Engineer: The target is a dehydrogenase from Cellvibrionaceae: MSTSYFQFHQTLLQNLYQFTDQTLDASHRTEEDQELMAQLKLLCDSEVIDEDFIATGQRALCKIVAAYPHIAPQTPRDLFWLFGGDCLHYMPDEEIAKYQSLDELRFDAEQNNTDFDYEGERGKAFGLH
The starting design is an 80-residue minibinder: SPNLTEEEREAEERSAVFQVLLDKAWELKDAAETDEELEAVEEALKALIADAKKHKDHKSYRSFRRALYFVRMKRKELAQ
Where do they meet?

Analyst: The site is mostly helical, with hydrophobic target residues such as W81, L82, F83 and F107 among acidic ones such as D93, D103 and E104. The binder faces it with helix 3 and part of helix 2. All structures and outcomes here are computed, not measured. Each variant is compared with the parent sequence, the best design up to that point.

Engineer: In binder helix 3, R66 rests against target I54 and hydrogen-bonds to the backbone of F83. What does R66->P do?

Analyst: The model rates it less likely to bind and cannot place it reliably. Proline cannot make that hydrogen bond and probably disturbs the helix too.

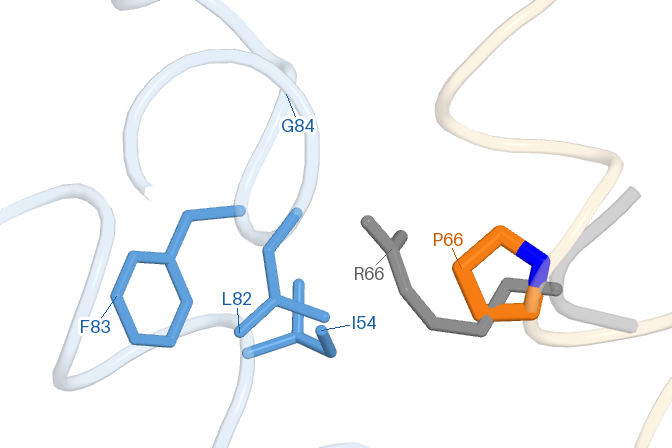
R66->P near target I54, L82 and F83, with the old side chain gray, the new one orange and target residues blue. In every panel, a dashed line is a polar contact in that particular model; the text goes by what most predictions agree on, which may be fewer bonds.

Engineer: Binder H58, on the same helix, hydrogen-bonds to target D93 and touches I96. How about H58->M?

Analyst: Binding becomes far less likely, by the model, and no dependable pose emerges. Methionine is hydrophobic enough for I96, so the missing hydrogen bond to D93 is a plausible cause.

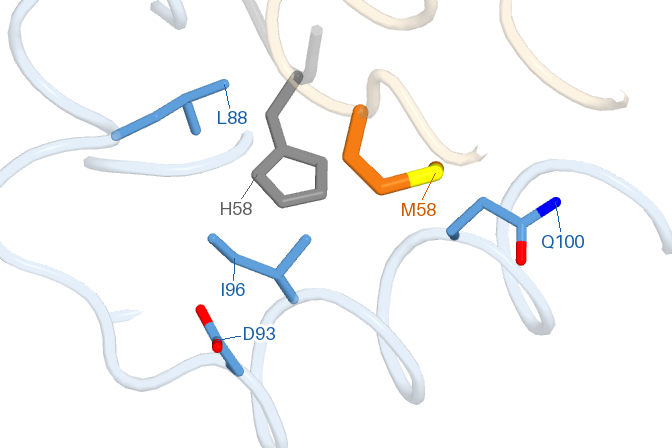
H58->M beside target D93 and I96.

Engineer: In binder helix 2, K46 lies against target F107. What happens with K46->L?

Analyst: That variant is predicted to be less likely to bind. Its placement is uncertain, and the old contact doesn't explain the loss, since leucine usually suits an aromatic neighbor.

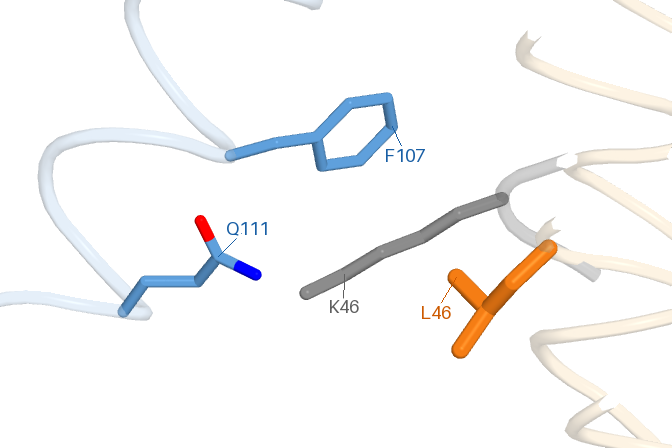
K46->L near target F107 and Q111.

Engineer: Take Y61->A, R62->D and R66->P together. Binder Y61 touches target W81 and Q100 and hydrogen-bonds to E104. Binder R62 lies on target W81, hydrogen-bonds to Y5 and the W81 and L82 backbones, and pairs with D103, close to the positive R106. Binder R66 meets target I54 and F83 as before.

Analyst: By the model, the combination is far less likely to bind, so the starting design remains the parent sequence. There is no trustworthy pose. Removing a ring, putting an acid near target D103 and adding a helical proline could all hurt, but their shares can't be separated.

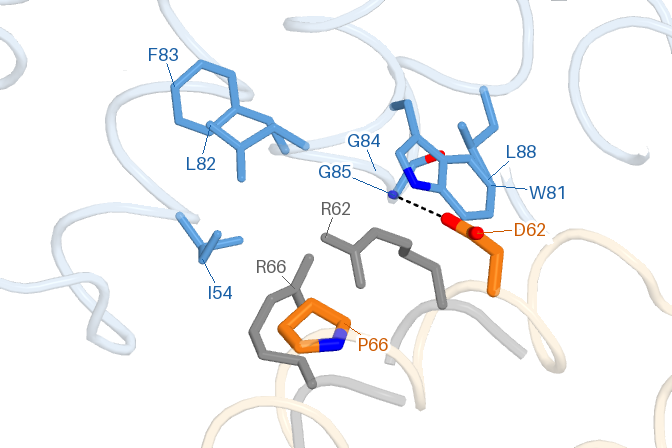
R62->D and R66->P with target I54, W81, L82 and F83.

Engineer: And R62->K alone, in that same spot among target Y5, W81, L82, D103 and R106?

Analyst: It is more likely to bind, by the model, and becomes the parent sequence. K62 nestles against target W81 and L82 and keeps the W81 backbone bond, while binder R72 gains a hydrogen bond to target Q111. Several of arginine's polar contacts go, but so does the close approach to target R106. Less repulsion and a slimmer fit may outweigh those losses.

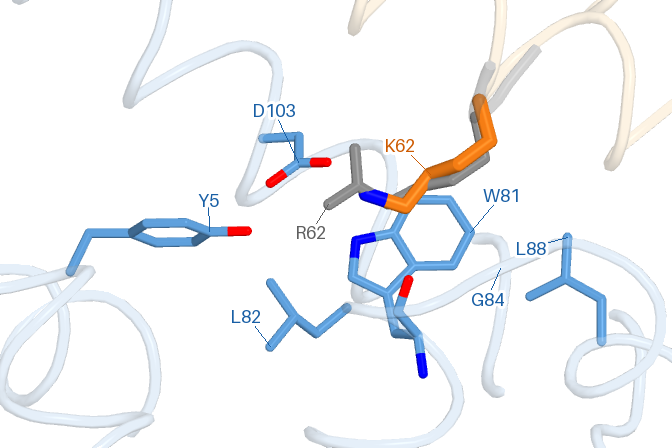
R62->K among target Y5, W81, L82 and D103.

Engineer: Further along helix 3, binder R72 now touches target Q111 as well as bonding to it. What about R72->Y?

Analyst: The model finds this far more likely to bind, and the swap is carried forward. Y72 lies against target F107, E110 and Q111 and hydrogen-bonds to the E110 backbone. A rigid ring probably covers this patch better than a flexible chain. Elsewhere, binder E42 bonds to target Q111, binder K56 pairs with target D93, and binder R65 gains contact with target D103 while losing F107 and its salt bridge to E104.

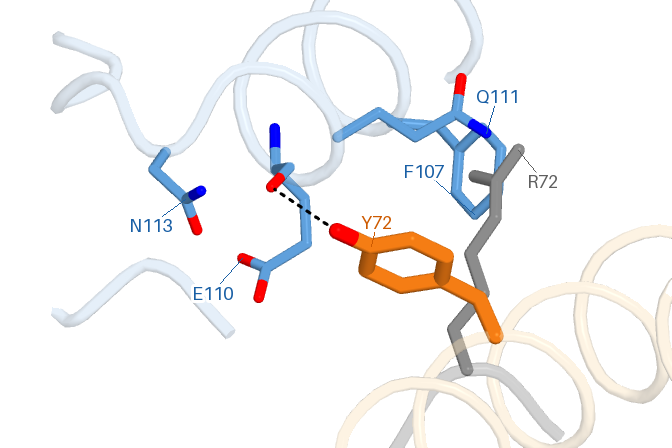
R72->Y beside target F107, E110 and Q111.

Engineer: Binder K53, in helix 2, touches target Q100 and forms a salt bridge with E104. How does K53->Y fare?

Analyst: It comes out far less likely to bind in the prediction, without a settled pose. Tyrosine has no positive charge to offer E104, which suggests the salt bridge matters, though the ring's bulk may also interfere.

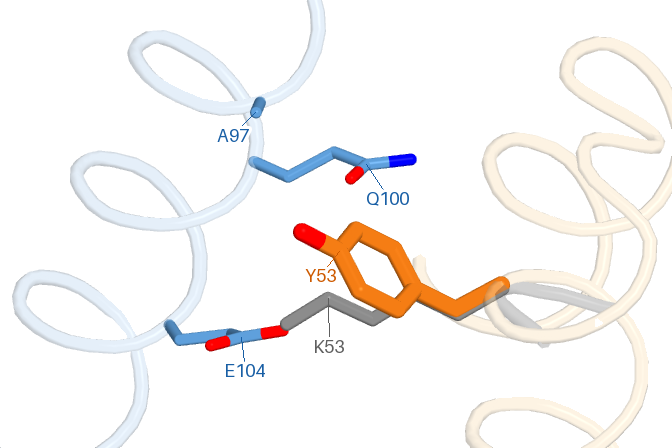
K53->Y laid onto the parent sequence's pose, near target A97, Q100 and E104.

Engineer: Binder S1 sits in a loop with no lasting target contact. What does S1->N do?

Analyst: Predicted binding is about as likely as before, and the parent sequence stays. N1 finds no steady partner either. Binder K62 loses a hydrogen bond to the target's L82 backbone, at no evident cost.

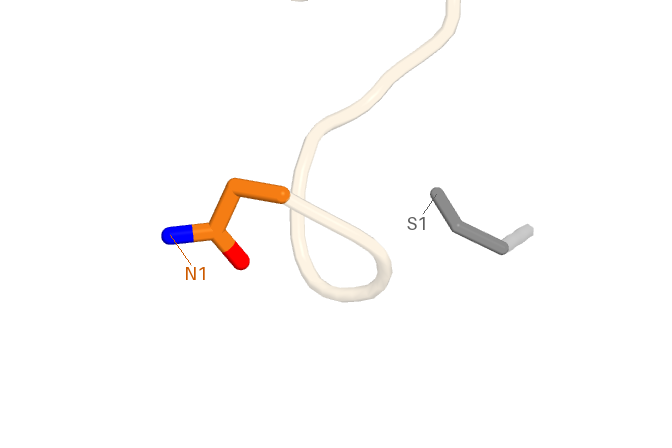
S1->N, with the old binder laid onto the new pose and no target residue close enough to draw.

Engineer: W26, in binder helix 1, also lacks a steady contact. And W26->Y?

Analyst: The model sees little difference, so the swap isn't kept. Y26 doesn't engage the target here. Contacts shuffle elsewhere, perhaps cancelling out: for example, binder K62 trades its backbone bonds for a salt bridge to target D103, while binder K56 loses target D93.

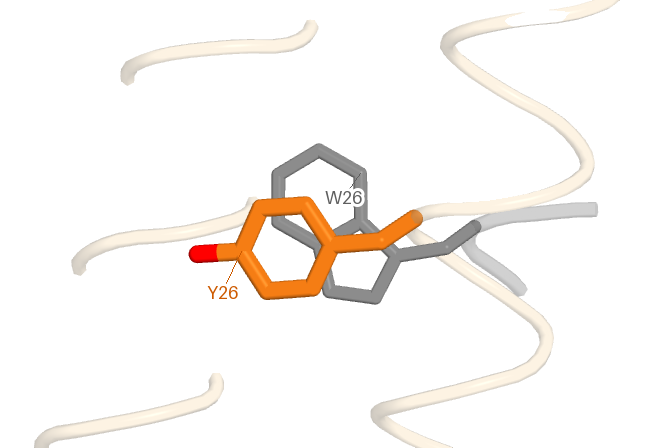
W26->Y, with no target residue near enough to show.

Engineer: Now combine W26->Y with K59->V and R66->H. Binder K59 touches target G85 and pairs with D86. In this parent sequence, binder R66 touches target I54, pairs with E51 and bonds to the I49 backbone.

Analyst: Together they are more likely to bind, by the model, and all three enter the parent sequence. Y26 now meets target E51, V59 rests on target G85 and H89, and H66 fits against target I54 and F83 while bonding to the L82 backbone. Binder K29 gains a salt bridge to target E51, though binder D30 brings a like charge near it. Closer packing may help, but this variant alone can't assign the credit.

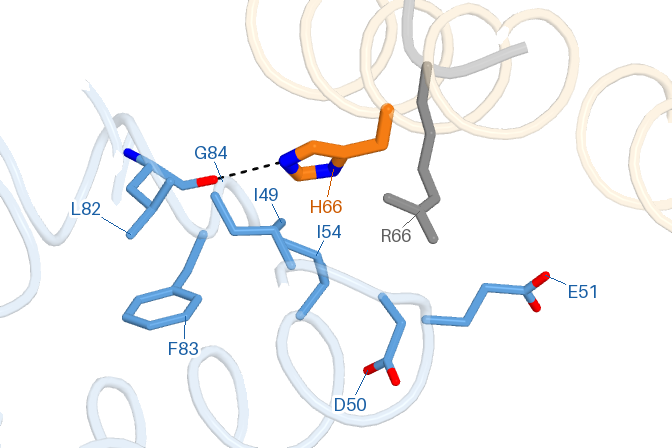
R66->H among target I49, E51, I54, L82 and F83.

Engineer: What if only H66->R is made, replacing the ring that meets target I54, L82 and F83?

Analyst: The modelled chance of binding falls, so H66 stays. Arginine still touches target I54 and bonds to the L82 and F83 backbones, but the packing against F83 goes, as does binder K29's salt bridge. Histidine therefore contributes in this background, probably because its compact ring suits the hydrophobic patch.

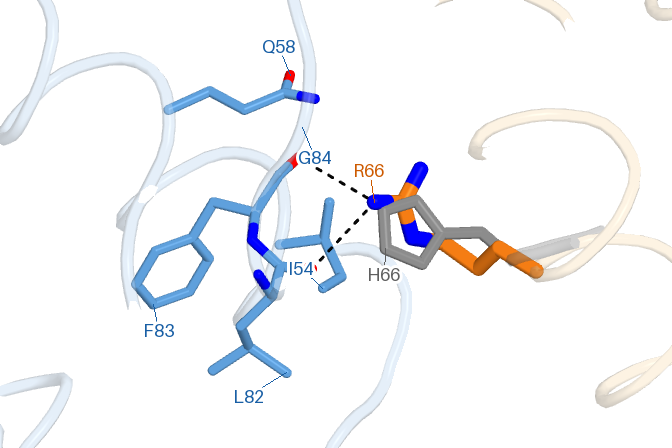
H66->R near target I54, L82 and F83.

Engineer: Consider K29->R, R65->L and L68->M. Binder K29 pairs with target E51, binder R65 lies along target D103 and E104 and bonds to the D103 backbone, and binder L68 touches target F107.

Analyst: The model judges that set less likely to bind. R29 and M68 keep the old partners, whereas L65 retains only its packing against target D103. Losing a positive hydrogen-bond donor beside two acids is a reasonable suspect, but no variant isolates it.

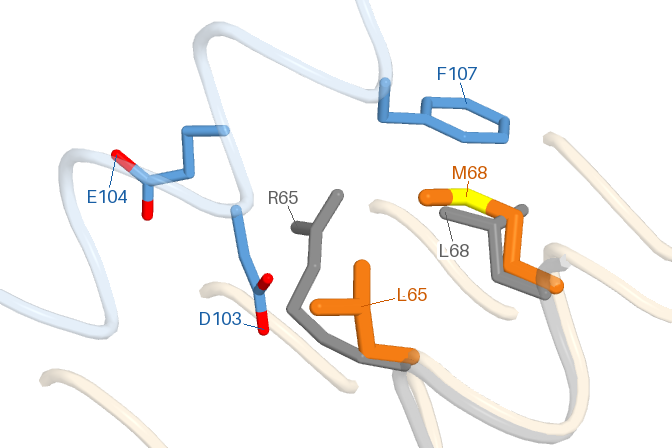
R65->L and L68->M with target D103, E104 and F107.

Engineer: Binder Y69, in helix 3, only grazes target I49, R106 and E110. What comes of Y69->F?

Analyst: It is about equally likely to bind, by the model, and Y69 is retained. F69 leans on target R106, and the hydroxyl appears dispensable.

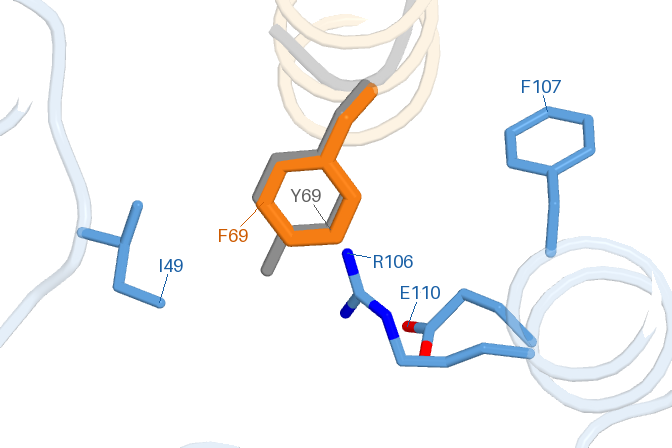
Y69->F near target I49, R106 and E110.

Engineer: Binder Y26 rests against target E51. How about Y26->R?

Analyst: The prediction hardly moves, and the parent sequence is unchanged. R26 makes no lasting contact despite the nearby acid, so the ring's contact with E51 seems to add little.

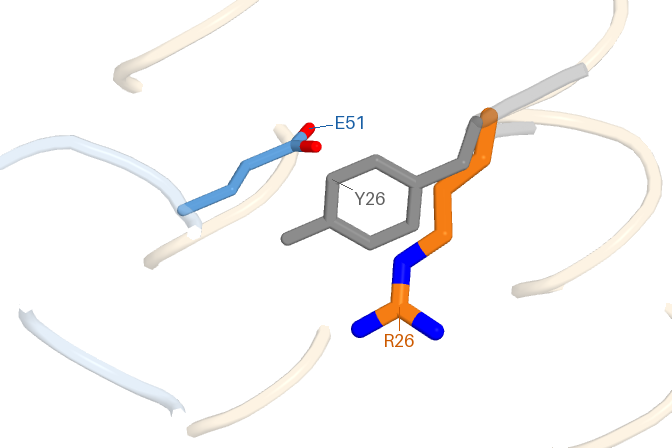
Y26->R near target E51.

Engineer: And Y69->V, where the binder's tyrosine brushes target I49, R106 and E110?

Analyst: That makes binding less likely, by the model. V69 only skims target F107. Such faint contacts don't explain much, but since phenylalanine is tolerated, ring size may matter, or the branched valine may suit the helix poorly.

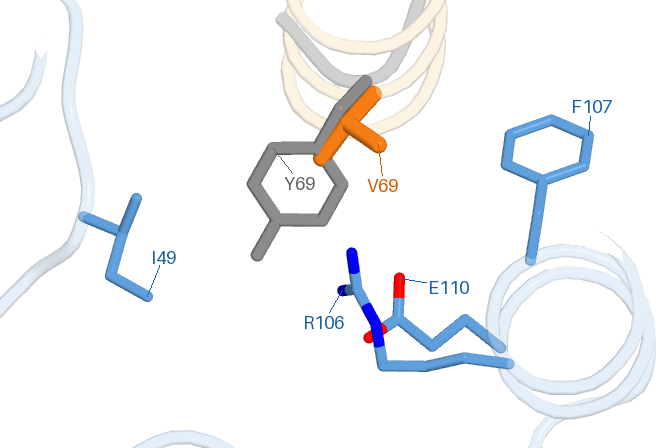
Y69->V with target I49, R106, F107 and E110.

Engineer: Next door, binder F70 lies against target D50 and E51. What does F70->D do?

Analyst: This variant is computed to be less likely to bind. D70 holds no steady contact, and binder Y26 and K29 both lose target E51. The swap removes a broad packing surface and probably adds repulsion from the two target acids.

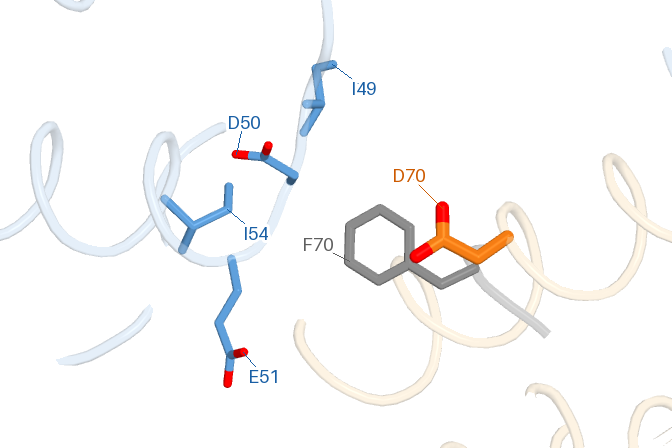
F70->D beside target D50, E51 and I54.

Engineer: Which design ranks best overall?

Analyst: The one carrying W26->Y, K59->V, R62->K, R66->H and R72->Y. By the model, it has a confident interface and is far more likely to bind than the start. Its sequence is: SPNLTEEEREAEERSAVFQVLLDKAYELKDAAETDEELEAVEEALKALIADAKKHKDHVSYKSFRHALYFVYMKRKELAQ

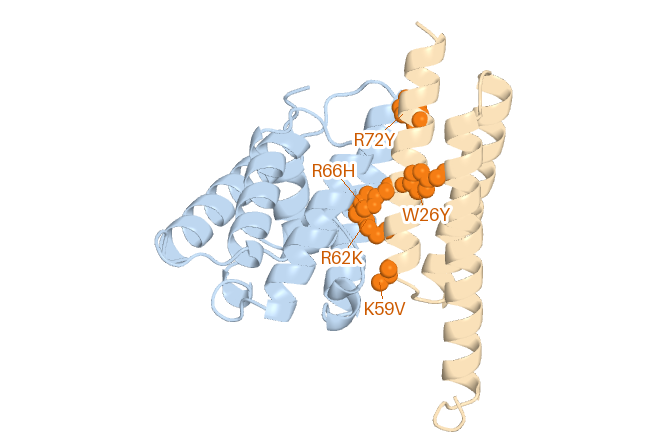
The whole complex, with the target pale blue, the binder pale orange and side chains that differ from the start as orange spheres.

Engineer: So what does this target want from a binder?

Analyst: The predictions favor an interface carried by binder helix 3, with rings that both pack and hydrogen-bond: Y72 at target F107, E110 and Q111, H66 at target I54, L82 and F83, and H58 at target D93 and I96. They prefer lysine to arginine at binder position 62, beside target W81, and favor keeping binder K53 opposite target E104, binder F70 over target D50 and E51, and binder K46. Binder Y61 and R65 look useful, and V59 acceptable, though each is changed only alongside other swaps.

Binder positions 1 and 26 tolerate the alternatives tried, and 69 accepts tyrosine or phenylalanine. The predictions disfavor proline within helix 3, valine at 69, an acid facing the target's acidic patches, and swaps that leave target D93 or E104 without their polar partners at binder positions 58 and 53.